# Reading a nanobody interface, substitution by substitution

The target is a dinitrogenase iron-molybdenum cofactor biosynthesis domain-containing protein from Oceanospirillales, and the binder is a nanobody. All structures and outcomes here are computed, and none has been tested by experiment.

Target sequence: MKIAVASRDGISVAGRISKCKSWIVFQSGAAGSGLVDQQQIKLVEMIVLPREQVLQYYQDDMPHPLAECDAVIGASADENLVNMIALRGINAVLTAETDPVKAVAGYLSQ

Starting nanobody: QVQLVESGGGLVQPGRSLRLSCAASGYIFSDLLMAWYRQAPGKQRELVASISSTGRTYYADSVKGRFTISRDNGKNTVYLQMNSLKPEDTAVYYCNVNLNAYWGQGTQVTVSS

Folding the sequences together gives this model.
Amino acid sequence: MKIAVASRDGISVAGRISKCKSWIVFQSGAAGSGLVDQQQIKLVEMIVLPREQVLQYYQDDMPHPLAECDAVIGASADENLVNMIALRGINAVLTAETDPVKAVAGYLSQ
Amino acid sequence: QVQLVESGGGLVQPGRSLRLSCAASGYIFSDLLMAWYRQAPGKQRELVASISSTGRTYYADSVKGRFTISRDNGKNTVYLQMNSLKPEDTAVYYCNVNLNAYWGQGTQVTVSS
Repeated sequence: MKIAVASRDGISVAGRISKCKSWIVFQSGAAGSGLVDQQQIKLVEMIVLPREQVLQYYQDDMPHPLAECDAVIGASADENLVNMIALRGINAVLTAETDPVKAVAGYLSQ
Repeated sequence: QVQLVESGGGLVQPGRSLRLSCAASGYIFSDLLMAWYRQAPGKQRELVASISSTGRTYYADSVKGRFTISRDNGKNTVYLQMNSLKPEDTAVYYCNVNLNAYWGQGTQVTVSS
């Protein structure tokens, strides 16, 4: 599984994902496991979106880099935006967790 | 468990260069993003540069064109070449993989006349 986390500083989970350019990408070998602390959550990549692909500006049907992820995580998002990007295969999940690894672990444990 | 040791810091004049090294042990990290972070006094730690397993790089805007990240997977080592150093680059520099919750001591870079 690939999971992107919005992060402006590369260290903490960012909010307002509609405006966020910077995303850190995690890969997990196991999905839906009950033992999240046994999973290996690997930070594998950083995505910096060009302006036209920042989510608030994304309006065409061209492939989006975040659509390759099984989920994208942030601290806050506009509900209308979340619904719009879901139609294009972008599954957005909100978290109160500030630690990106813990946010990914929390998502995987659902 | 990964142990990461940073080296190569020092005191240099503006406009000079330094090369930082980060040696990893106890883990094969060839599929991980490797990154350099820095923390200046009174500031939050920030991402400076990263390099993926396939060689894709990222640089913070403040260092683009001056810093170059590279990796040598055969030596489990990541490097940061820092050219045209400025006083605002003064910070403790840390390498990290996988956002390890424990941050070591790092290596101090001081750019001052």

Numbering runs sequentially along each chain, without an antibody scheme.

The starting design lies along a target strand. In CDR1, Asp31 and Leu32 meet target Lys42, while Leu33 pairs its backbone with target Leu43. In CDR2, Arg56 forms a salt bridge with target Glu45, and Tyr58 rests on target Met46 and Val48. CDR3 contributes Asn98 and Leu99, and framework residues Tyr37, Arg45 and Leu47 cover the target loop from Asp9 to Ile11.

Every substitution is in the nanobody. Each variant is built on and compared with the baseline, the best design so far.

## 1. Tyr27→Lys and Leu33→Gly

Both positions are in CDR1. Tyr27 has no steady target contact, whereas Leu33 lies against target Leu43, Val44 and Glu45. The result is a large predicted loss, with no reliable docking arrangement. Glycine probably removes useful packing and loosens the paired backbone, though Lys27 may contribute.

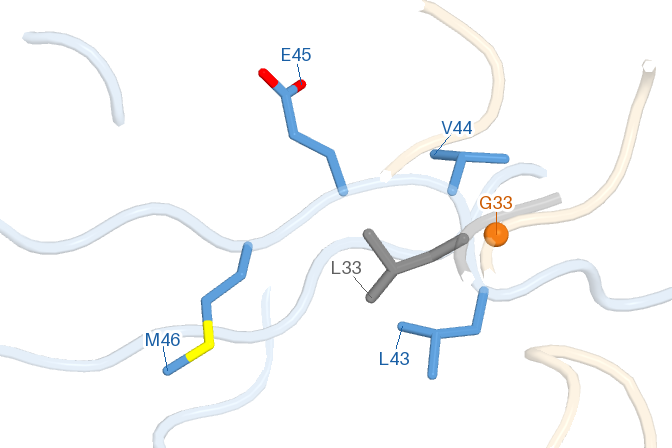
Leu33→Gly, overlaid on the baseline pose near target Leu43 to Met46, with the old side chain gray, the new residue orange and the target blue. Dashes in these pictures mark polar contacts in a single prediction; some don't hold up in repeat predictions, and the text doesn't count them.

## 2. Asn98→Gln

Asn98 hydrogen-bonds to the backbone of target Ile41 and Leu43. With the longer amide, the variant scores below the baseline. Gln98 keeps those bonds, but Leu47 leaves target Asp9 and Gly10, and Tyr37 bonds to that glycine's backbone. The extra length may shift the fit, although the contacts offer no clear cause for the loss.

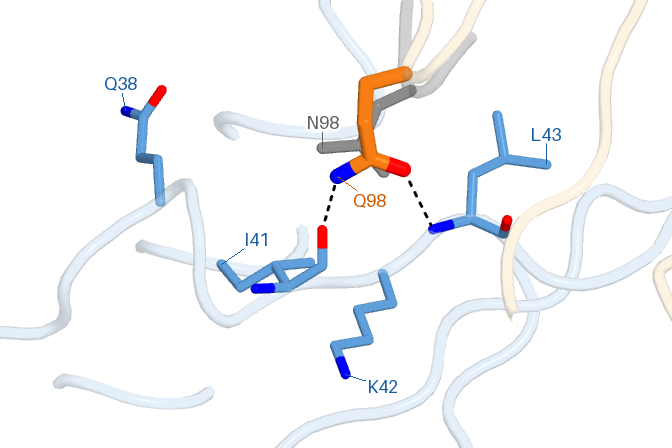
Asn98→Gln beside target Ile41, Lys42 and Leu43.

## 3. Leu32→Asp and Leu33→Phe

Leu32 rests on target Lys42, and Leu33 spans target Leu43 to Glu45. This pair scores far below the baseline and cannot be placed with confidence. Aspartate offers little nonpolar surface, and phenylalanine may crowd the paired strands. Either could be responsible.

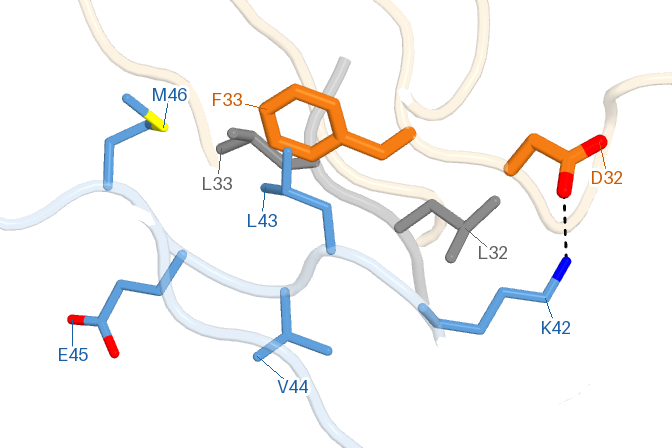
Leu32→Asp and Leu33→Phe with target Lys42 to Met46.

## 4. Leu32→Tyr and Ser53→Val

Leu32 contacts target Lys42, while Ser53 in CDR2 has no lasting partner. Together the substitutions bring a predicted gain, and both enter the baseline.

Tyr32 still lies against the lysine, whose long hydrocarbon stem suits an aromatic ring. Val53 packs against target Val44 and forms a backbone hydrogen bond with it. Nearby, Ser52 reaches target Glu45 and Leu33 reaches target Met46, while the framework rearranges as in variant 2. Valine favors an extended backbone and may help lengthen the strand pairing, but the credit cannot be divided between the substitutions.

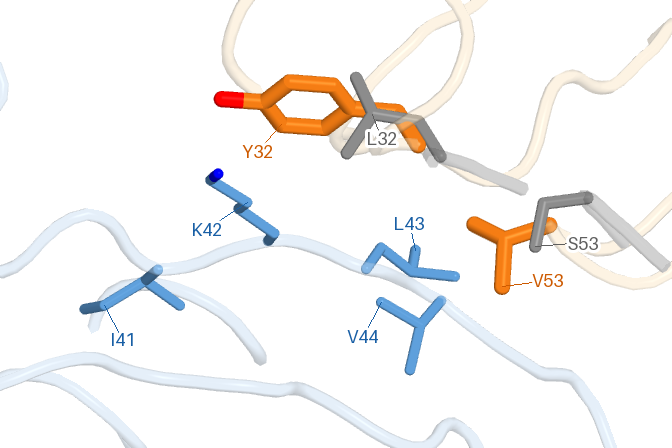
Leu32→Tyr and Ser53→Val along target Ile41 to Val44.

## 5. Met34→Val

Met34, in CDR1, makes no steady contact with the target. Valine here produces a predicted loss. It also stays out of the interface, while Ser52 gains a hydrogen bond to target Glu45 and Tyr58 regains target Met46, which it left in variant 4. These contacts do not explain the outcome. Position 34 usually faces the nanobody core, so poorer internal packing is possible.

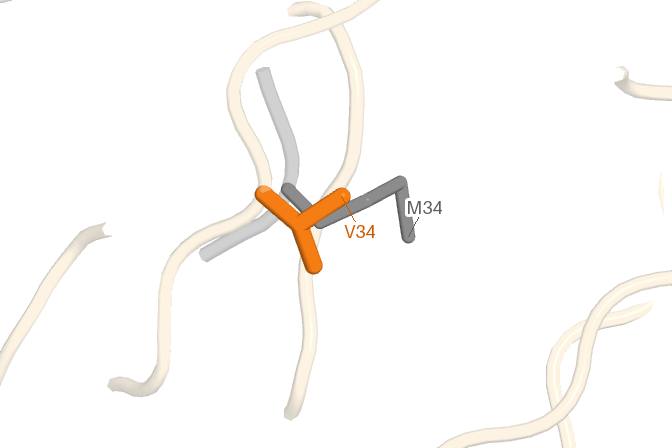
Met34→Val, with no target residue close enough to draw.

## 6. Leu99→Ala

Leu99, in CDR3, touches target Leu43 and Pro100. The variant scores above the baseline, so Ala99 is carried forward with Tyr32 and Val53.

Alanine keeps only the proline contact. Elsewhere, Tyr37 moves its backbone-directed hydrogen bond from target Gly10 to Asp9, Ser52 bonds to target Glu45, and Tyr58 returns to target Met46. A smaller side chain may let the surfaces settle together more comfortably, even though it touches less itself.

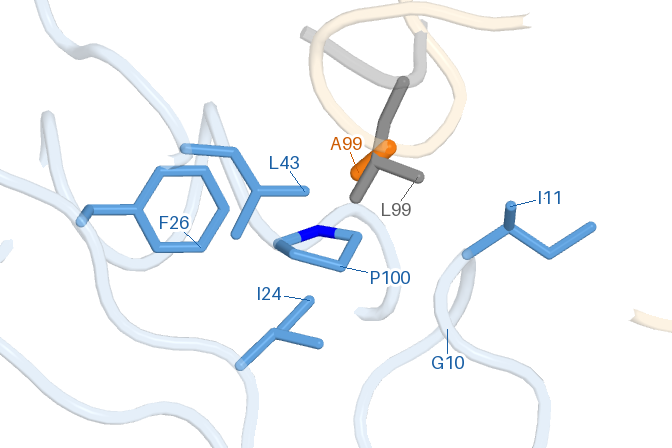
Leu99→Ala among target Ile11, Phe26, Leu43 and Pro100.

## 7. Asp31→Tyr and Ser50→Tyr

Asp31 forms a salt bridge with target Lys42, and Ser50 in CDR2 only grazes target Met46. A large predicted loss follows. Tyr31 touches the lysine but cannot pair with its charge. Tyr50 packs on the methionine, while Tyr58 loses both that residue and target Val48. The missing charge, crowding at position 50, or both could be the cause.

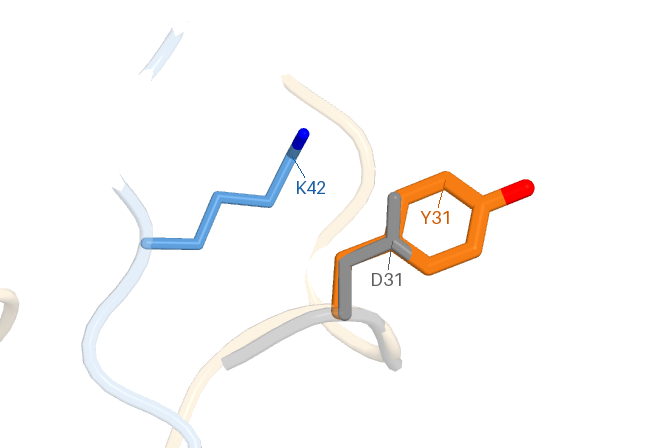
Asp31→Tyr next to target Lys42.

## 8. Tyr32→Gln and Arg56→Pro

Tyr32 lies against target Lys42, and Arg56 by now only brushes target Glu45. The variant scores below the baseline. Gln32 retains the lysine contact, Pro56 has no steady partner, and Ser52 switches its hydrogen bond from target Glu45 to the backbone of target Met46. Losing the ring or constraining CDR2 with proline might each weaken the modelled fit.

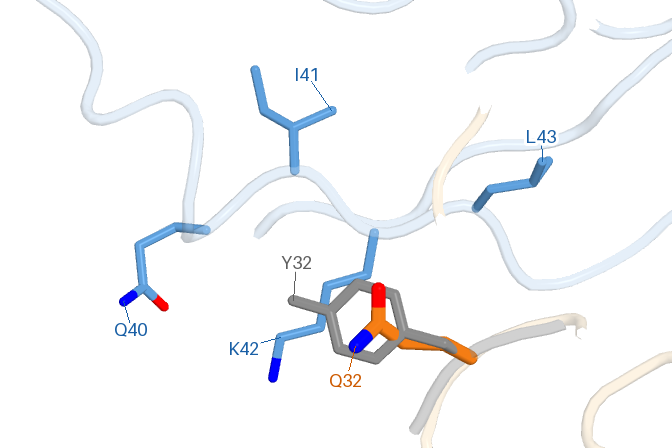
Tyr32→Gln near target Gln40 to Leu43.

## 9. Tyr32→Ala and Ser50→His

Tyr32 covers target Lys42, while Ser50 sits at the edge of target Met46. Here the predicted loss is large. Ala32 scarcely reaches the target. His50 contacts the methionine, but Ser52 loses target Glu45 and Val53 loses its backbone bond to target Val44. As in variant 7, bulk at position 50 accompanies disruption in CDR2, though neither variant isolates it.

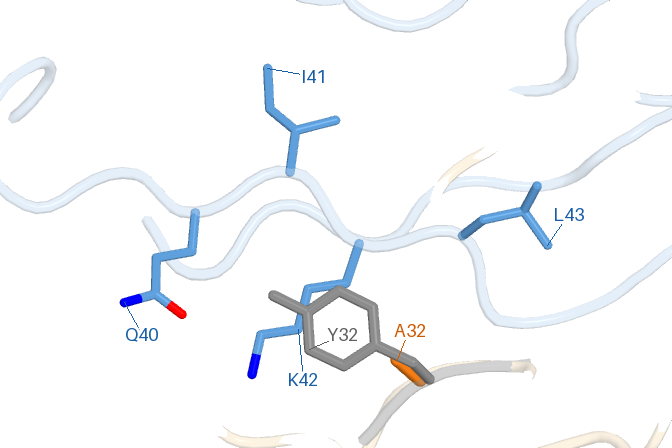
Tyr32→Ala facing target Gln40 to Leu43.

## 10. Tyr32→Trp

This substitution enlarges the ring resting on target Lys42. Tryptophan scores below tyrosine. It keeps the lysine and also reaches target Gln39, while Ser50 takes over from Tyr58 at target Met46. The larger ring may nudge the binder away from its preferred seating.

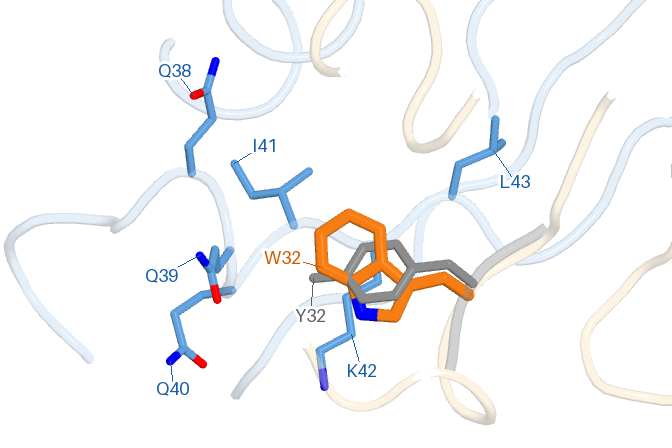
Tyr32→Trp alongside target Gln38 to Leu43.

## 11. Asp31→Leu and Tyr32→Met

Both original residues engage target Lys42, through a salt bridge and ring packing respectively. The variant falls far below the baseline, and its placement is uncertain. Flexible nonpolar side chains supply neither the charge nor the flat face, which plausibly leaves this end of the interface poorly anchored.

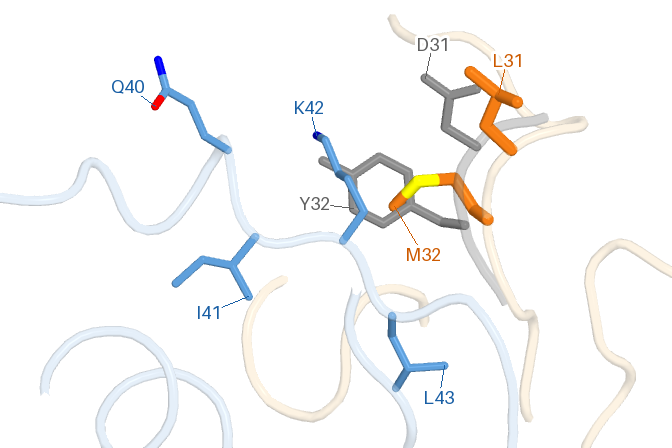
Asp31→Leu and Tyr32→Met near target Gln40 to Leu43.

## 12. Arg56→Asn

Arg56 has only marginal contact with target Glu45. Asparagine scores about level with the baseline and is not adopted. It hydrogen-bonds to the glutamate, yet brings no evident benefit. Position 56 appears peripheral, and its positive charge dispensable.

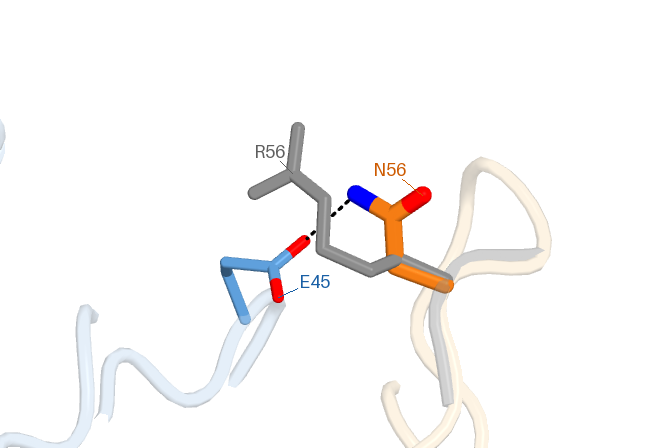
Arg56→Asn beside target Glu45.

## 13. Val53→Trp

Val53 meets target Val44 through both packing and backbone pairing. Tryptophan causes a large predicted loss. It holds no steady target contact, Ser52 loses target Glu45, and Asp31 no longer packs against target Lys42. A new bond from binder Asn100 to the backbone of target Ile11 does not compensate. The ring is probably too bulky for close strand pairing.

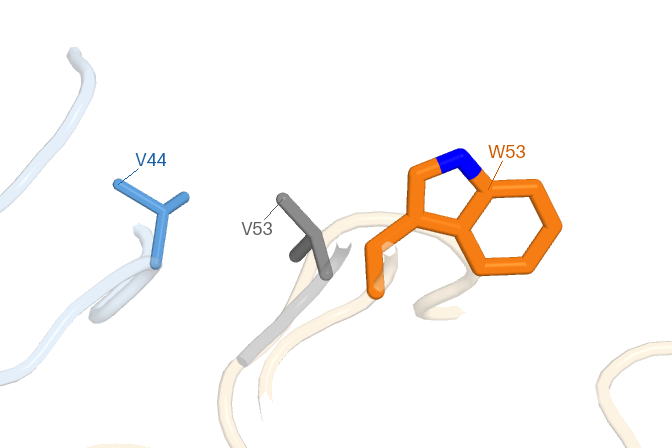
Val53→Trp near target Val44.

## 14. Leu33→Pro

Leu33 pairs with the backbone of target Leu43 and packs along the strand as far as target Met46. The proline variant scores far below the baseline, with no dependable pose. Proline lacks a backbone amide hydrogen and fits poorly within a strand, so it likely disrupts the pairing as well as the packing.

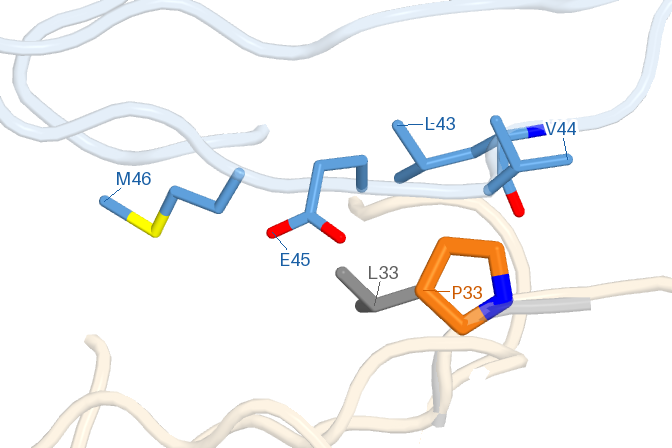
Leu33→Pro, overlaid on the baseline pose beside target Leu43 to Met46.

## 15. Arg56→Asp and Tyr58→Leu

Arg56 skims target Glu45, and Tyr58 covers target Met46 and Val48. The prediction is essentially unchanged, and the baseline stays. Leu58 preserves those contacts, suggesting that nonpolar surface is enough there. Asp56 places a like charge near the glutamate, and Ser52 loses its hold on that residue. The site seems tolerant, although opposing effects could be cancelling.

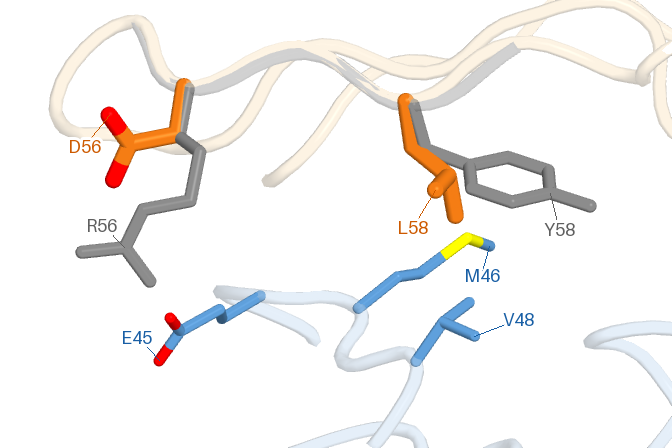
Arg56→Asp and Tyr58→Leu with target Glu45, Met46 and Val48.

## 16. Val53→Phe and Ala99→Phe

Val53 sits against target Val44, and Ala99 against target Pro100. The pair gives a large predicted loss and no trustworthy binding geometry. Crowding is plausible at either site, since tryptophan fares badly at 53 and alanine scores above leucine at 99.

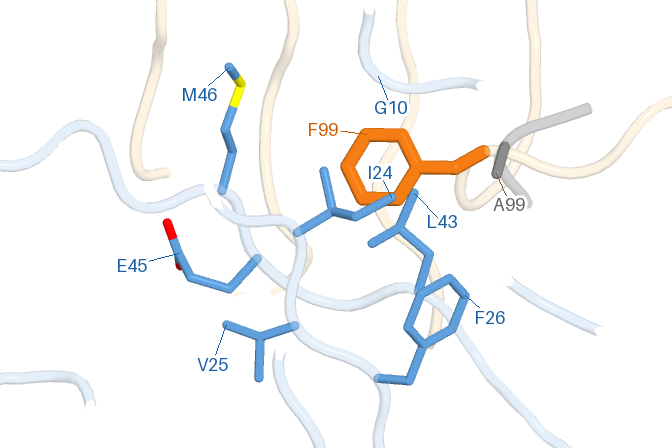
Ala99→Phe, overlaid on the baseline pose near target Ile24, Phe26 and Leu43.

## 17. Leu33→His

Leu33 provides backbone pairing and packing from target Leu43 to Met46. Histidine scores below it. His33 keeps the backbone bond and most of the packing but loses target Met46, while Ser52 loses its hydrogen bond to target Glu45. A flat, polar ring seems to fit this surface less well than leucine.

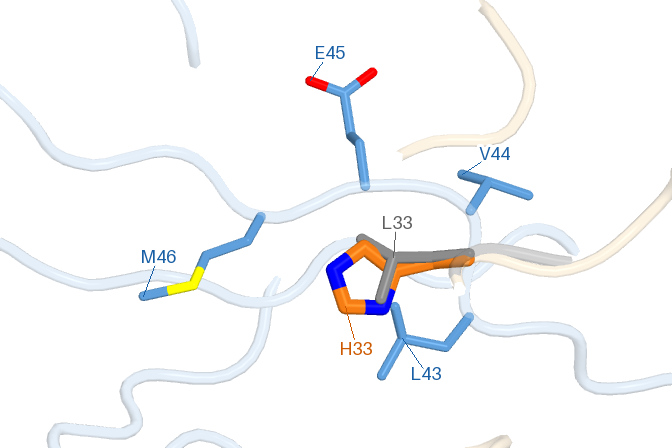
Leu33→His against target Leu43 to Met46.

## The resulting design

The best design is variant 6, carrying Leu32→Tyr, Ser53→Val and Leu99→Ala. It scores far above the starting nanobody, and its interface is predicted with confidence.

Final nanobody: QVQLVESGGGLVQPGRSLRLSCAASGYIFSDYLMAWYRQAPGKQRELVASISVTGRTYYADSVKGRFTISRDNGKNTVYLQMNSLKPEDTAVYYCNVNANAYWGQGTQVTVSS

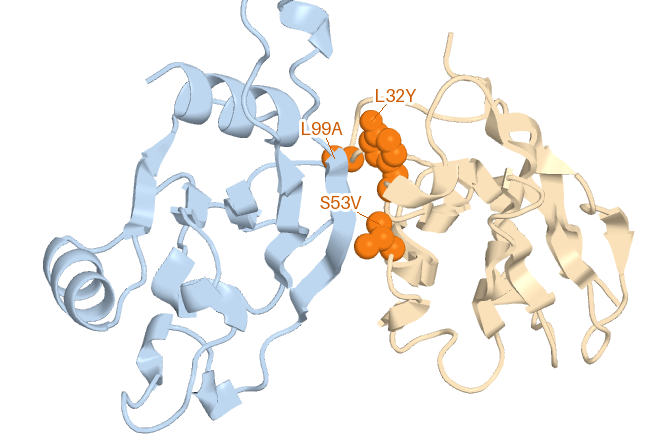
The final complex, with the target pale blue, the binder pale orange and the substituted side chains as orange spheres.

## What this target wants

The predictions favor a binder that follows the target strand from Ile41 to Val48 and satisfies its backbone. Binder Leu33 pairs with target Leu43, Val53 pairs with target Val44, and Asn98 bonds to the backbone of target Ile41 and Leu43. Moderate aliphatic side chains suit positions 33 and 53, and the shorter amide suits 98.

At target Lys42, the favored combination is an acid at binder position 31 and tyrosine at 32, although the acid is never changed alone. Against target Pro100, position 99 does best small. Binder Ser52 bonds to target Glu45, position 58 supplies nonpolar surface for target Met46 and Val48, and Tyr37, Asn100 and Trp103 pack around target Ile11. Position 56 accepts varied polar side chains.

The predictions disfavor proline or histidine at 33, tryptophan at 32 or 53, glutamine at 98, and valine in place of Met34. Paired substitutions also caution, less directly, against glycine or phenylalanine at 33 and large rings at 50 or 99. Across this site, the models favor side chains that leave room for close backbone pairing.